# A nanobody against a DUF167 protein, mutant by mutant

The surface this nanobody covers on its target, a DUF167 domain-containing protein from Paracoccaceae, runs from a short helix near the N-terminus, through an acidic loop, to several strands beside them. Nothing here is measured in a laboratory: the structures are computed, and each effect is judged from how a model rates the predicted interface.

Target sequence: MSTPELSADALRAHVDDAGRLAVKVTPGAKRTAVTEDAQGVRVFVRAAPDKGKANAAVRALLAERLGIARSCIRLIRGETARSKVFAIEE

Starting nanobody: QVQLVESGGRLVQTGGSLRLSCAASGDISSFGIMGWFRQAPGKEREFVAAIRIKTGTTYYADSVAGRFTISRDNAKNTVALQMNSLKPEDTAIYYCAALDRGSLYSGYNYWGQGTQVTVSS

Computed backbone of the complex, before any changes:
């Protein structure tokens, strides 16, 4: 289960040519992490399952790992779902 | 129906070099990104390198940066991974993969069957 976290470059390689990044989120996790498995990018946040809190935590974490401002990241799909799509503007 | 086929995996000694190739059955210009992933025994598959097909922009995992070079050959419809200064830790099955332009999947959506690279001490 010890999956190494994605570097900024590795994470950027999952952003498509339309600037979209699809992830699957685990809220209420015991750690914060951005990793990859066979099905794609996984994001773990400690934030409670409250969808607003989890969404804000995921956006903040992705911005940190990409080295960009939070305003460059916008949730565009999956407001209430674990599978989410973010628009990345650099 | 796009198929990706890797080749070039073999046994090499530490410090050696190896070139992997990935041939696509369809025109690779229809993909946004193509890349290489690897999976060592008992570990999750991990990102190695990728290249944006239209711009040539490259991305590398920290563990391979400076040692591996990804390139594309649109005329031959292939993507290649030049691996230099190989280490035993590079031992893995290497997979070619592609991410469609505009895809909403949570990961790369086309995958090859893999080619084994083994680096001995």
């Amino acid at each position: 289960m010890s999956t190494p976290e994605l570097s900024a470059d590795a994470l950027r390689a999952h952003v498509d040519d339309a600037g979209r990044l699809a992830v699957k989120v685990t809220p209420g996790a015991k750690r914060t992490a951005v990793t990859e498995d066979a099905q794609g990018v996984r994001v773990f946040v400690r934030a409670a399952p409250d969808k607003g809190k989890a969404n804000a935590a995921v956006r903040a974490l992705l911005a940190e790992r990409l080295g960009i401002a939070r305003s460059c990241i916008r949730l565009i799909r999956g407001e209430t779902a674990r599978s989410k799509v973010f628009a990345i503007e650099e | 129906q796009v198929q990706l086929v890797e080749s070039g995996g073999r046994l090499v000694q530490t410090g050696g070099s190896l070139r992997l190739s990935c041939a696509a059955s369809g025109d690779i210009s229809s993909f946004g990104i193509m890349g290489w992933f690897r999976q060592a025994p008992g570990k999750e598959r991990e990102f190695v390198a990728a290249i944006r097909i239209k711009t040539g922009t490259t991305y590398y995992a920290d563990s391979v940066a400076g040692r591996f070079t990804i390139s594309r050959d649109n005329a031959k419809n292939t993507v290649a991974l030049q691996m230099n200064s190989l280490k035993p830790e590079d031992t893995a099955i290497y997979y070619c993969a592609a991410l469609d332009r505009g895809s909403l999947y949570s990961g790369y959506n086309y995958w090859g069957q893999g080619t084994q690279v083994t680096v001995s001490s």

Numbering is sequential along each chain and follows no antibody scheme. Mutations are always in the nanobody, whose binding loops are CDR1, CDR2 and CDR3. Each mutant is made from, and compared with, the template: the best design so far.

## Around the helix and the acidic loop

Problem: What does Gly32Phe do in CDR1?

Solution: It is predicted to be strongly deleterious. Gly32 only grazes the target's Asp17, and with phenylalanine the complex cannot be modelled reliably. The ring may lack room, or the loop may need glycine's flexibility.

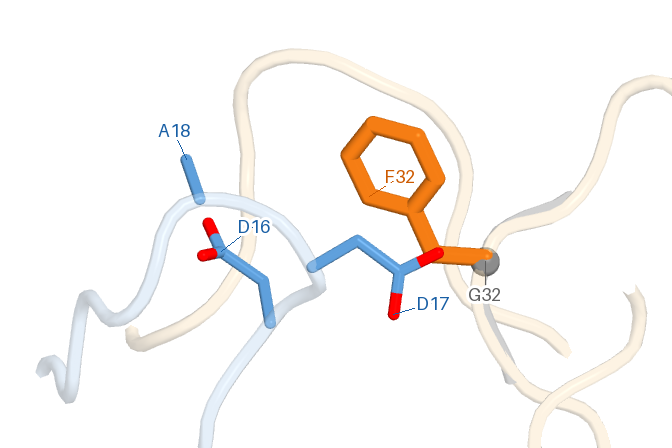
Gly32Phe near target Asp16, Asp17 and Ala18, with the old side chain gray, the new one orange and target residues blue. Throughout, dashed lines are the polar contacts of just the one model drawn; only those that persist from model to model count as bonds in the text.

Problem: How does Leu99Lys in CDR3 fare?

Solution: The mutant ranks far lower. Leu99 rests against the target's His14 and Asp16, while the lysine mutant finds no convincing placement. Leucine's compact shape seems to matter more than offering the aspartate an opposite charge.

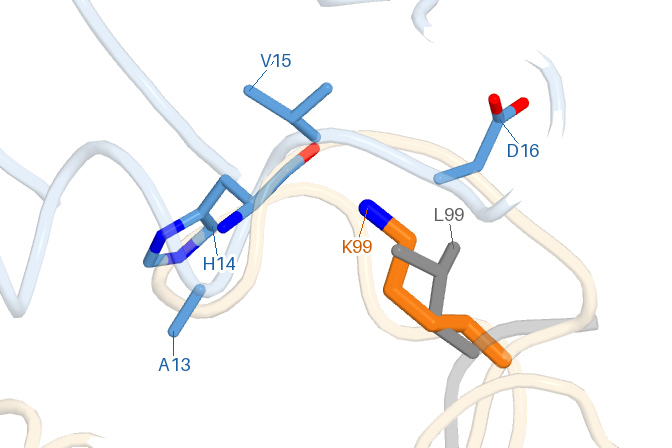
Leu99Lys with target His14 and Asp16.

Problem: What follows from Tyr108Trp in CDR3?

Solution: The predicted effect is strongly negative. Tyr108 lies against the target's His14 and hydrogen-bonds to the backbone of Ala13. Tryptophan is bulkier and lacks the hydroxyl, which may be why no dependable complex emerges.

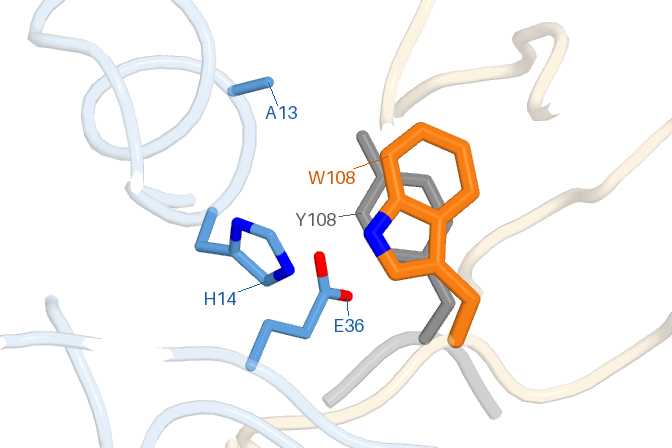
Tyr108Trp with target Ala13, His14 and Glu36.

Problem: What is the effect of Arg52Leu in CDR2?

Solution: This mutant is predicted to bind much more weakly. Arg52 hydrogen-bonds to the target backbone at Arg12 and Val15 and forms a salt bridge with Asp17. Leucine's side chain can do neither, a likely reason the binding geometry becomes uncertain.

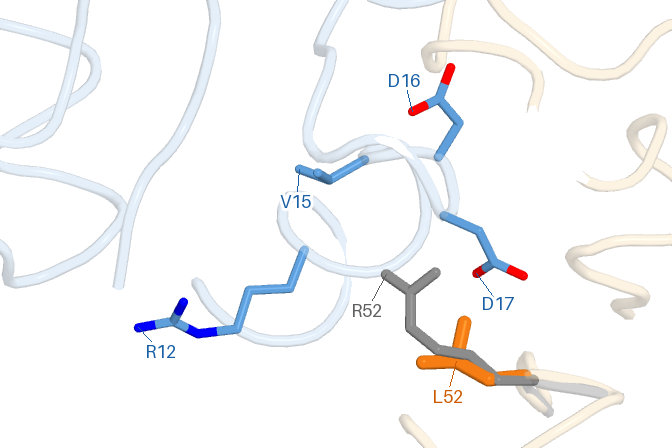
Arg52Leu with target Arg12, Val15 and Asp17.

Problem: How does Tyr59Phe in CDR2 compare with the template?

Solution: It is computed to be highly unfavorable. Tyr59 covers Asp9, Arg12 and Ala13 on the target helix, and removing just its hydroxyl leaves no trustworthy model. The contacts show no hydrogen bond from that group, so they do not explain the loss.

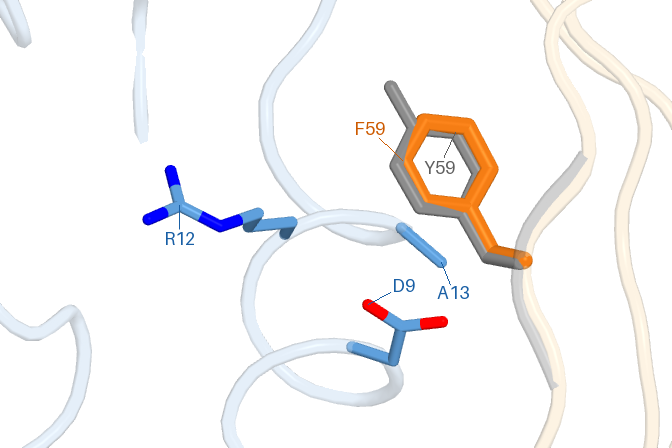
Tyr59Phe with target Asp9, Arg12 and Ala13.

## CDR3, the strands and the helix face

Problem: What does Ser103Lys do in CDR3?

Solution: It is predicted to be neutral, so the template stays. Ser103 uses its backbone to hydrogen-bond to the target's Asp16, whereas lysine merely brushes Asp16 and Arg20. The added charge forms no salt bridge.

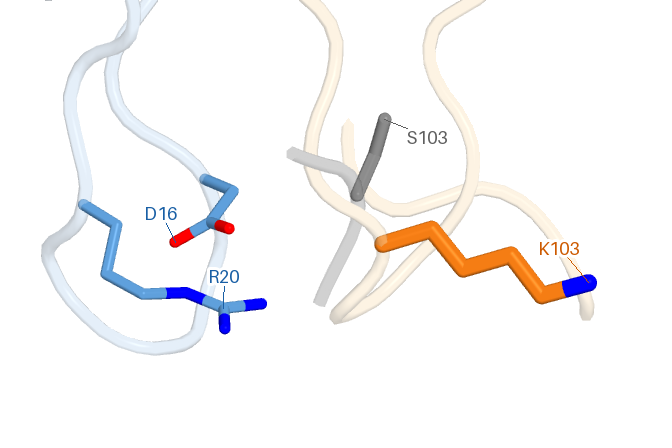
Ser103Lys with target Asp16 and Arg20.

Problem: How does Ser106Arg/Gly107Asn in CDR3 fare?

Solution: The pair ranks far lower. Ser106 touches the target's Ala22, hydrogen-bonds to the backbone of Gln39 and pairs backbone to backbone with Val41, while Gly107 skims Gln39 and Gly40. The mutant has no credible placement. Larger residues may crowd this close approach, though either mutation could be responsible.

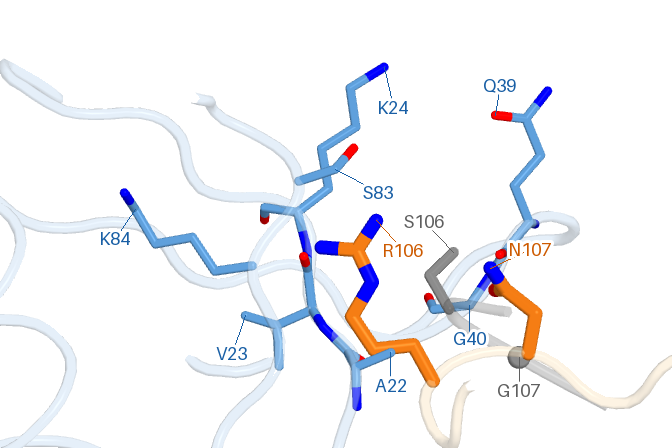
Ser106Arg/Gly107Asn with target Ala22, Val23, Gln39 and Gly40.

Problem: What happens with Tyr59Asp/Leu104Val, in CDR2 and CDR3?

Solution: The combination is predicted to be strongly deleterious. Tyr59 covers the helix and Leu104 leans on the target's Arg77, but the mutant yields no reliable complex. Both side chains shrink, and one brings negative charge near the target's Asp9; their effects cannot be separated.

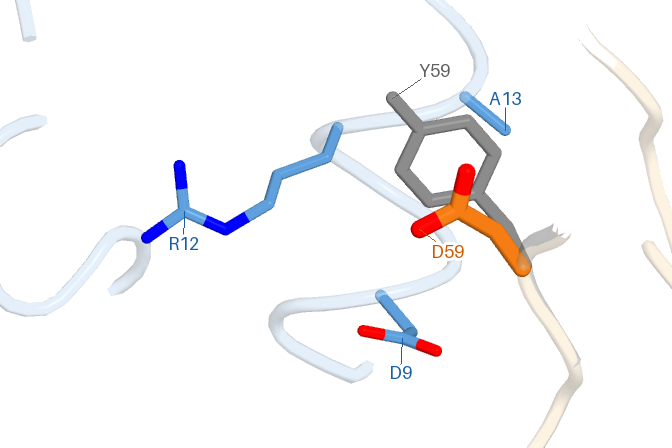
Tyr59Asp with target Asp9, Arg12 and Ala13.

Problem: What is the effect of Ile33Val in CDR1?

Solution: The mutant is predicted to bind more tightly and becomes the template. Ile33 presses on the target's Ala13, while valine, one carbon smaller, only grazes Ala13 and Val15. The nanobody's Ser106 also loses contact with Ala22. These lighter contacts do not explain the gain, though the smaller residue may ease crowding.

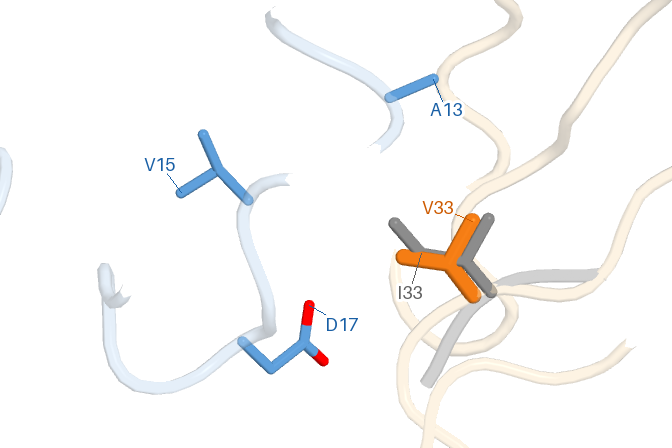
Ile33Val with target Ala13, Val15 and Asp17.

Problem: What follows from Tyr105Arg/Tyr108Ile in CDR3?

Solution: It is computed to be very unfavorable. Tyr105 lies across the target's Arg77, Ser83 and Val85, and Tyr108 holds Ala13 and His14. The mutant's position on the target is unresolved. Isoleucine cannot make Tyr108's hydrogen bond, and arginine may repel Arg77, but neither change is tested alone.

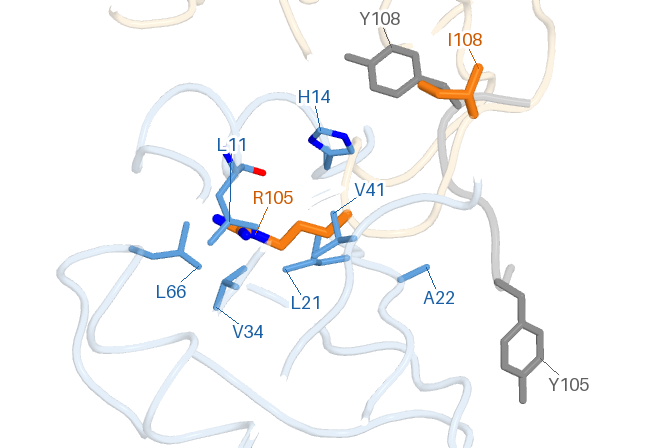
Tyr105Arg/Tyr108Ile with target His14, Ala22 and Val41.

Problem: How does Phe31Leu/Tyr105Ser, in CDR1 and CDR3, compare?

Solution: It ranks higher, and both mutations join the template. Position 31 has no stable target contact before or after. Ser105 gives up tyrosine's contacts and just reaches the target's Ala22. Meanwhile, the backbones of nanobody Gly102 and Ser103 gain hydrogen bonds to Asp16, and Ser106 meets Val23, although framework contacts with the target's Glu36 and Ala38 are lost. CDR3 may be settling better, but neither mutation can take sole credit.

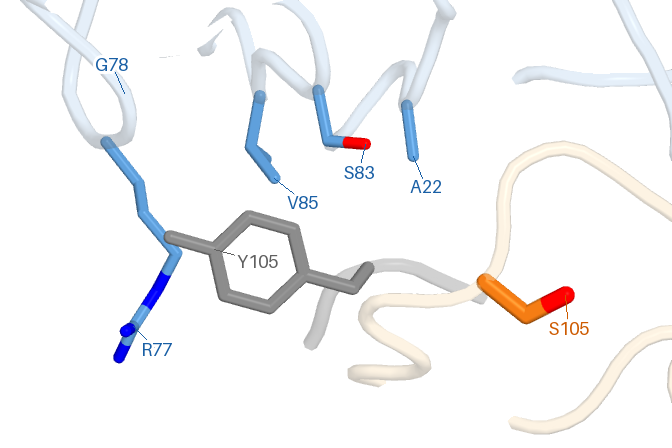
Tyr105Ser with target Ala22, Arg77, Ser83 and Val85.

## The end of the helix and its neighbors

Problem: What does Leu99Arg do in CDR3?

Solution: The predicted effect is sharply negative. Leucine's fit against the target's His14 and Asp16 gives way to an uncertain complex. As with lysine, a long, charged side chain appears to be a poor substitute here.

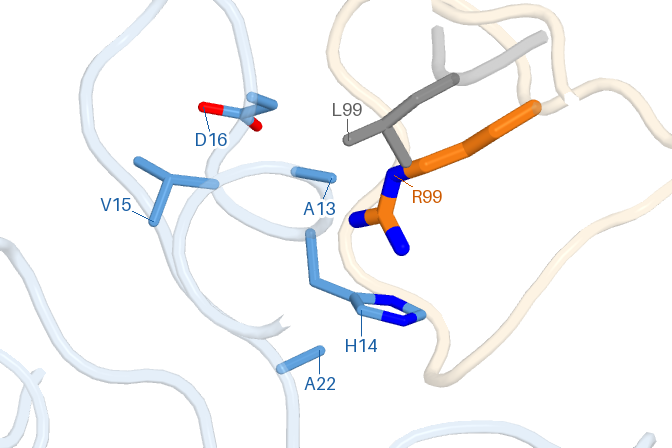
Leu99Arg with target His14 and Asp16.

Problem: How does Tyr108Phe in CDR3 fare?

Solution: Binding is predicted to be much weaker. The ring still meets the target's His14, but the contact with Ala13 and the hydrogen bond to its backbone are gone. Backbone hydrogen bonds from nanobody Tyr60 to Asp9 and from Ser103 to Asp16 also vanish. The hydroxyl looks like an anchor, consistent with the tryptophan and isoleucine mutants.

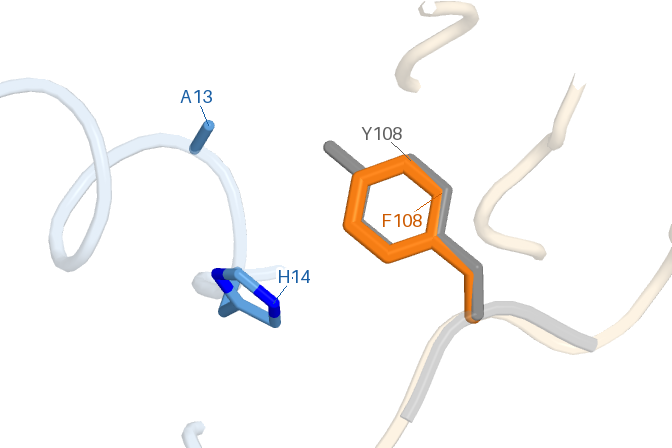
Tyr108Phe with target Ala13 and His14.

Problem: What happens with Arg52Ser/Ser103Ile, in CDR2 and CDR3?

Solution: This mutant ranks far lower. Ser52 keeps none of arginine's contacts, and Ile103 only brushes the target's Asp16. The nanobody shifts: its Phe47 leaves Ala10 and Ala13 on the helix, while its Phe37 meets Asp37 and Ala38. Given Arg52Leu, losing arginine is the likelier cause, though Ile103 may contribute.

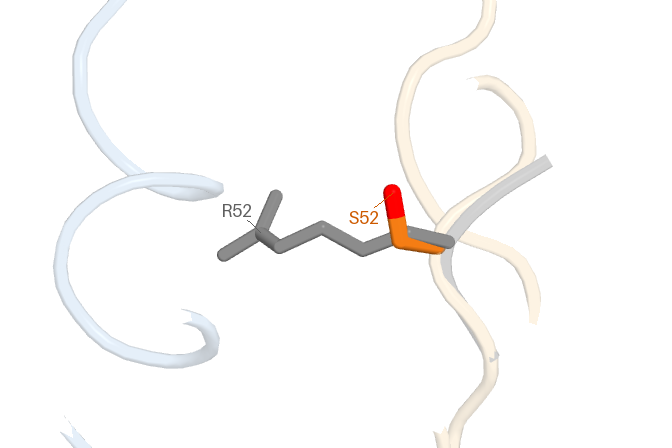
Arg52Ser, with no target residue close enough to be drawn.

Problem: What is the effect of Tyr59Arg in CDR2?

Solution: It is predicted to be highly deleterious. Tyrosine's cover over the target's Asp9, Arg12 and Ala13 is replaced by no dependable arrangement. Arginine could in principle pair with Asp9, but like the earlier replacements it lacks tyrosine's combination of ring and hydroxyl.

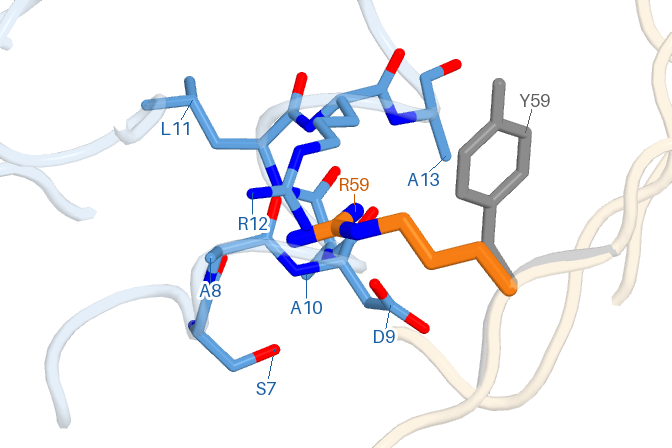
Tyr59Arg with target Asp9, Arg12 and Ala13.

Problem: What follows from Asp100Lys in CDR3?

Solution: The charge reversal is computed to be strongly unfavorable. Asp100 makes only glancing contact with the target's Asp16, yet the lysine mutant cannot be placed reliably. So slight a contact does not explain this; aspartate may help shape CDR3 itself.

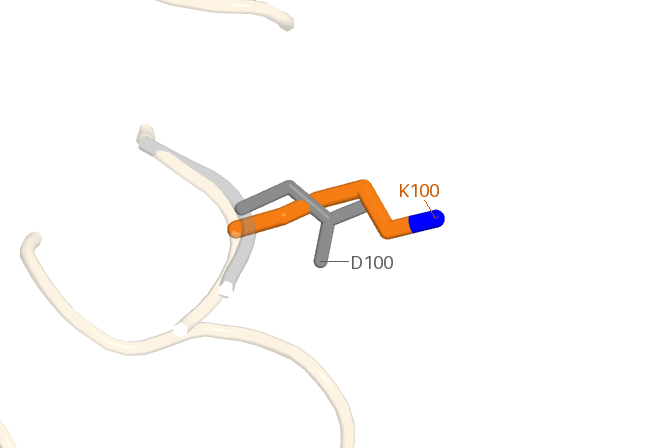
Asp100Lys, with no target residue close enough to be drawn.

Problem: How does Leu99Phe in CDR3 compare?

Solution: It ranks far below the template. Where leucine fits against the target's His14 and Asp16, phenylalanine gives no convincing complex. Lysine, arginine and phenylalanine all reach farther than leucine, suggesting that space is limited whatever the charge.

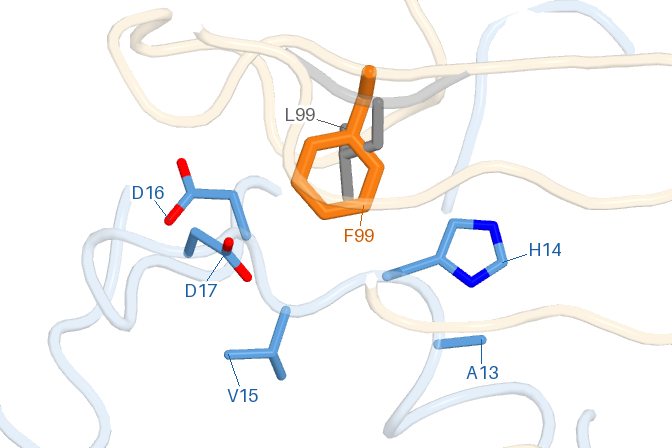
Leu99Phe with target His14 and Asp16.

## Across the acidic loop and the helix

Problem: What does Gly102Asp do in CDR3?

Solution: It is predicted to be beneficial and is carried into the template. Glycine's backbone hydrogen bond to the target's Asp16 is traded for a salt bridge with Arg20, which apparently outweighs the like charge of nearby Asp16. The nanobody's Arg101 now pairs backbone to backbone with Asp17, Leu104 moves from Arg77 to Arg20, and Phe37 regains Glu36. Leu99 loses contact with Asp16, and Arg101 with Ala18.

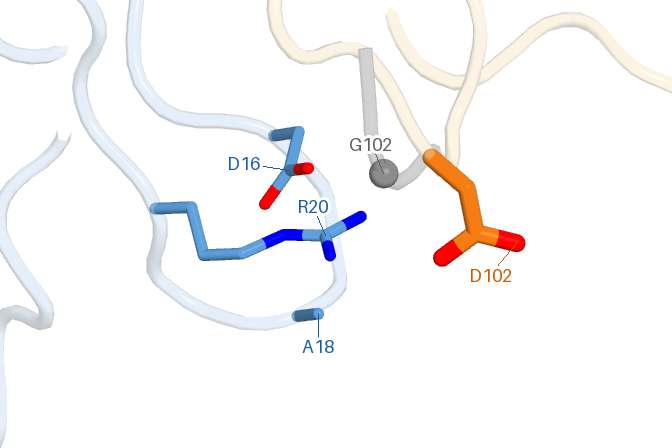
Gly102Asp with target Asp16, Ala18 and Arg20.

Problem: How does Val33Leu/Tyr59Met, in CDR1 and CDR2, fare?

Solution: The mutant is predicted to bind far more weakly. Leu33 grazes the target's Ala13 and Val15 as valine does, Met59 covers the same helix residues as tyrosine, and nanobody Leu99 regains Asp16. The contacts therefore do not explain the drop. Earlier mutants make the loss of Tyr59 a suspect, but the larger residue at 33 may also count.

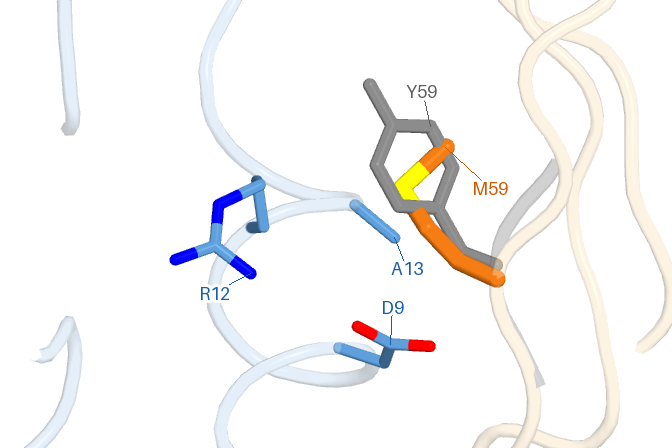
Tyr59Met with target Asp9, Arg12 and Ala13.

## What this target wants

The best design carries Phe31Leu/Ile33Val/Gly102Asp/Tyr105Ser. It ranks far higher than the starting nanobody, and its interface is predicted with confidence.

Final nanobody: QVQLVESGGRLVQTGGSLRLSCAASGDISSLGVMGWFRQAPGKEREFVAAIRIKTGTTYYADSVAGRFTISRDNAKNTVALQMNSLKPEDTAIYYCAALDRDSLSSGYNYWGQGTQVTVSS

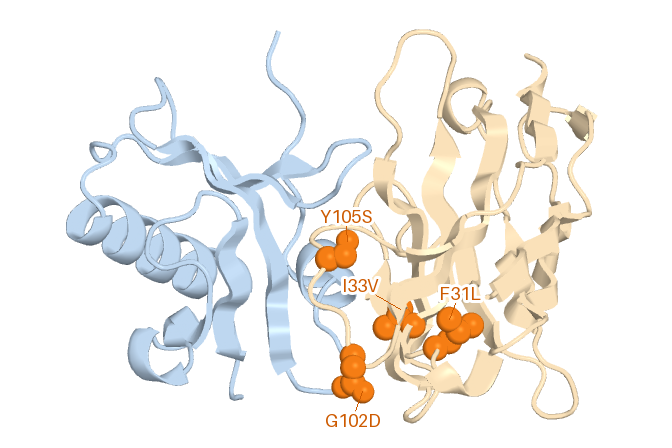
The whole final complex, with the target pale blue, the nanobody pale orange and side chains that differ from the start as orange spheres.

Along the target helix, the predictions favor aromatic cover from the nanobody's Phe47 and Tyr59, a compact leucine at 99 against His14, and a tyrosine at 108 whose hydroxyl reaches the backbone of Ala13. At the acidic loop, they favor arginine at 52, linking the target backbone to Asp17, with backbone hydrogen bonds from nanobody positions 101 and 103.

Toward the strands, the favored design has aspartate at 102 paired with the target's Arg20, leucine at 104 against Arg20 and Val85, and a small serine at 106 bonded to the backbones of Gln39 and Val41. Smaller residues also do well at nanobody position 33 and, as a pair, at 31 and 105.

The predictions argue against bulk at 32, longer side chains at 99, and replacing Arg52, Tyr59, Asp100 or Tyr108, even with phenylalanine for either tyrosine. They also discourage adding positive charge simply because the target loop is acidic: lysine is neutral at 103 and unfavorable at 99 and 100, while the one added charge predicted to help is negative and has a specific partner.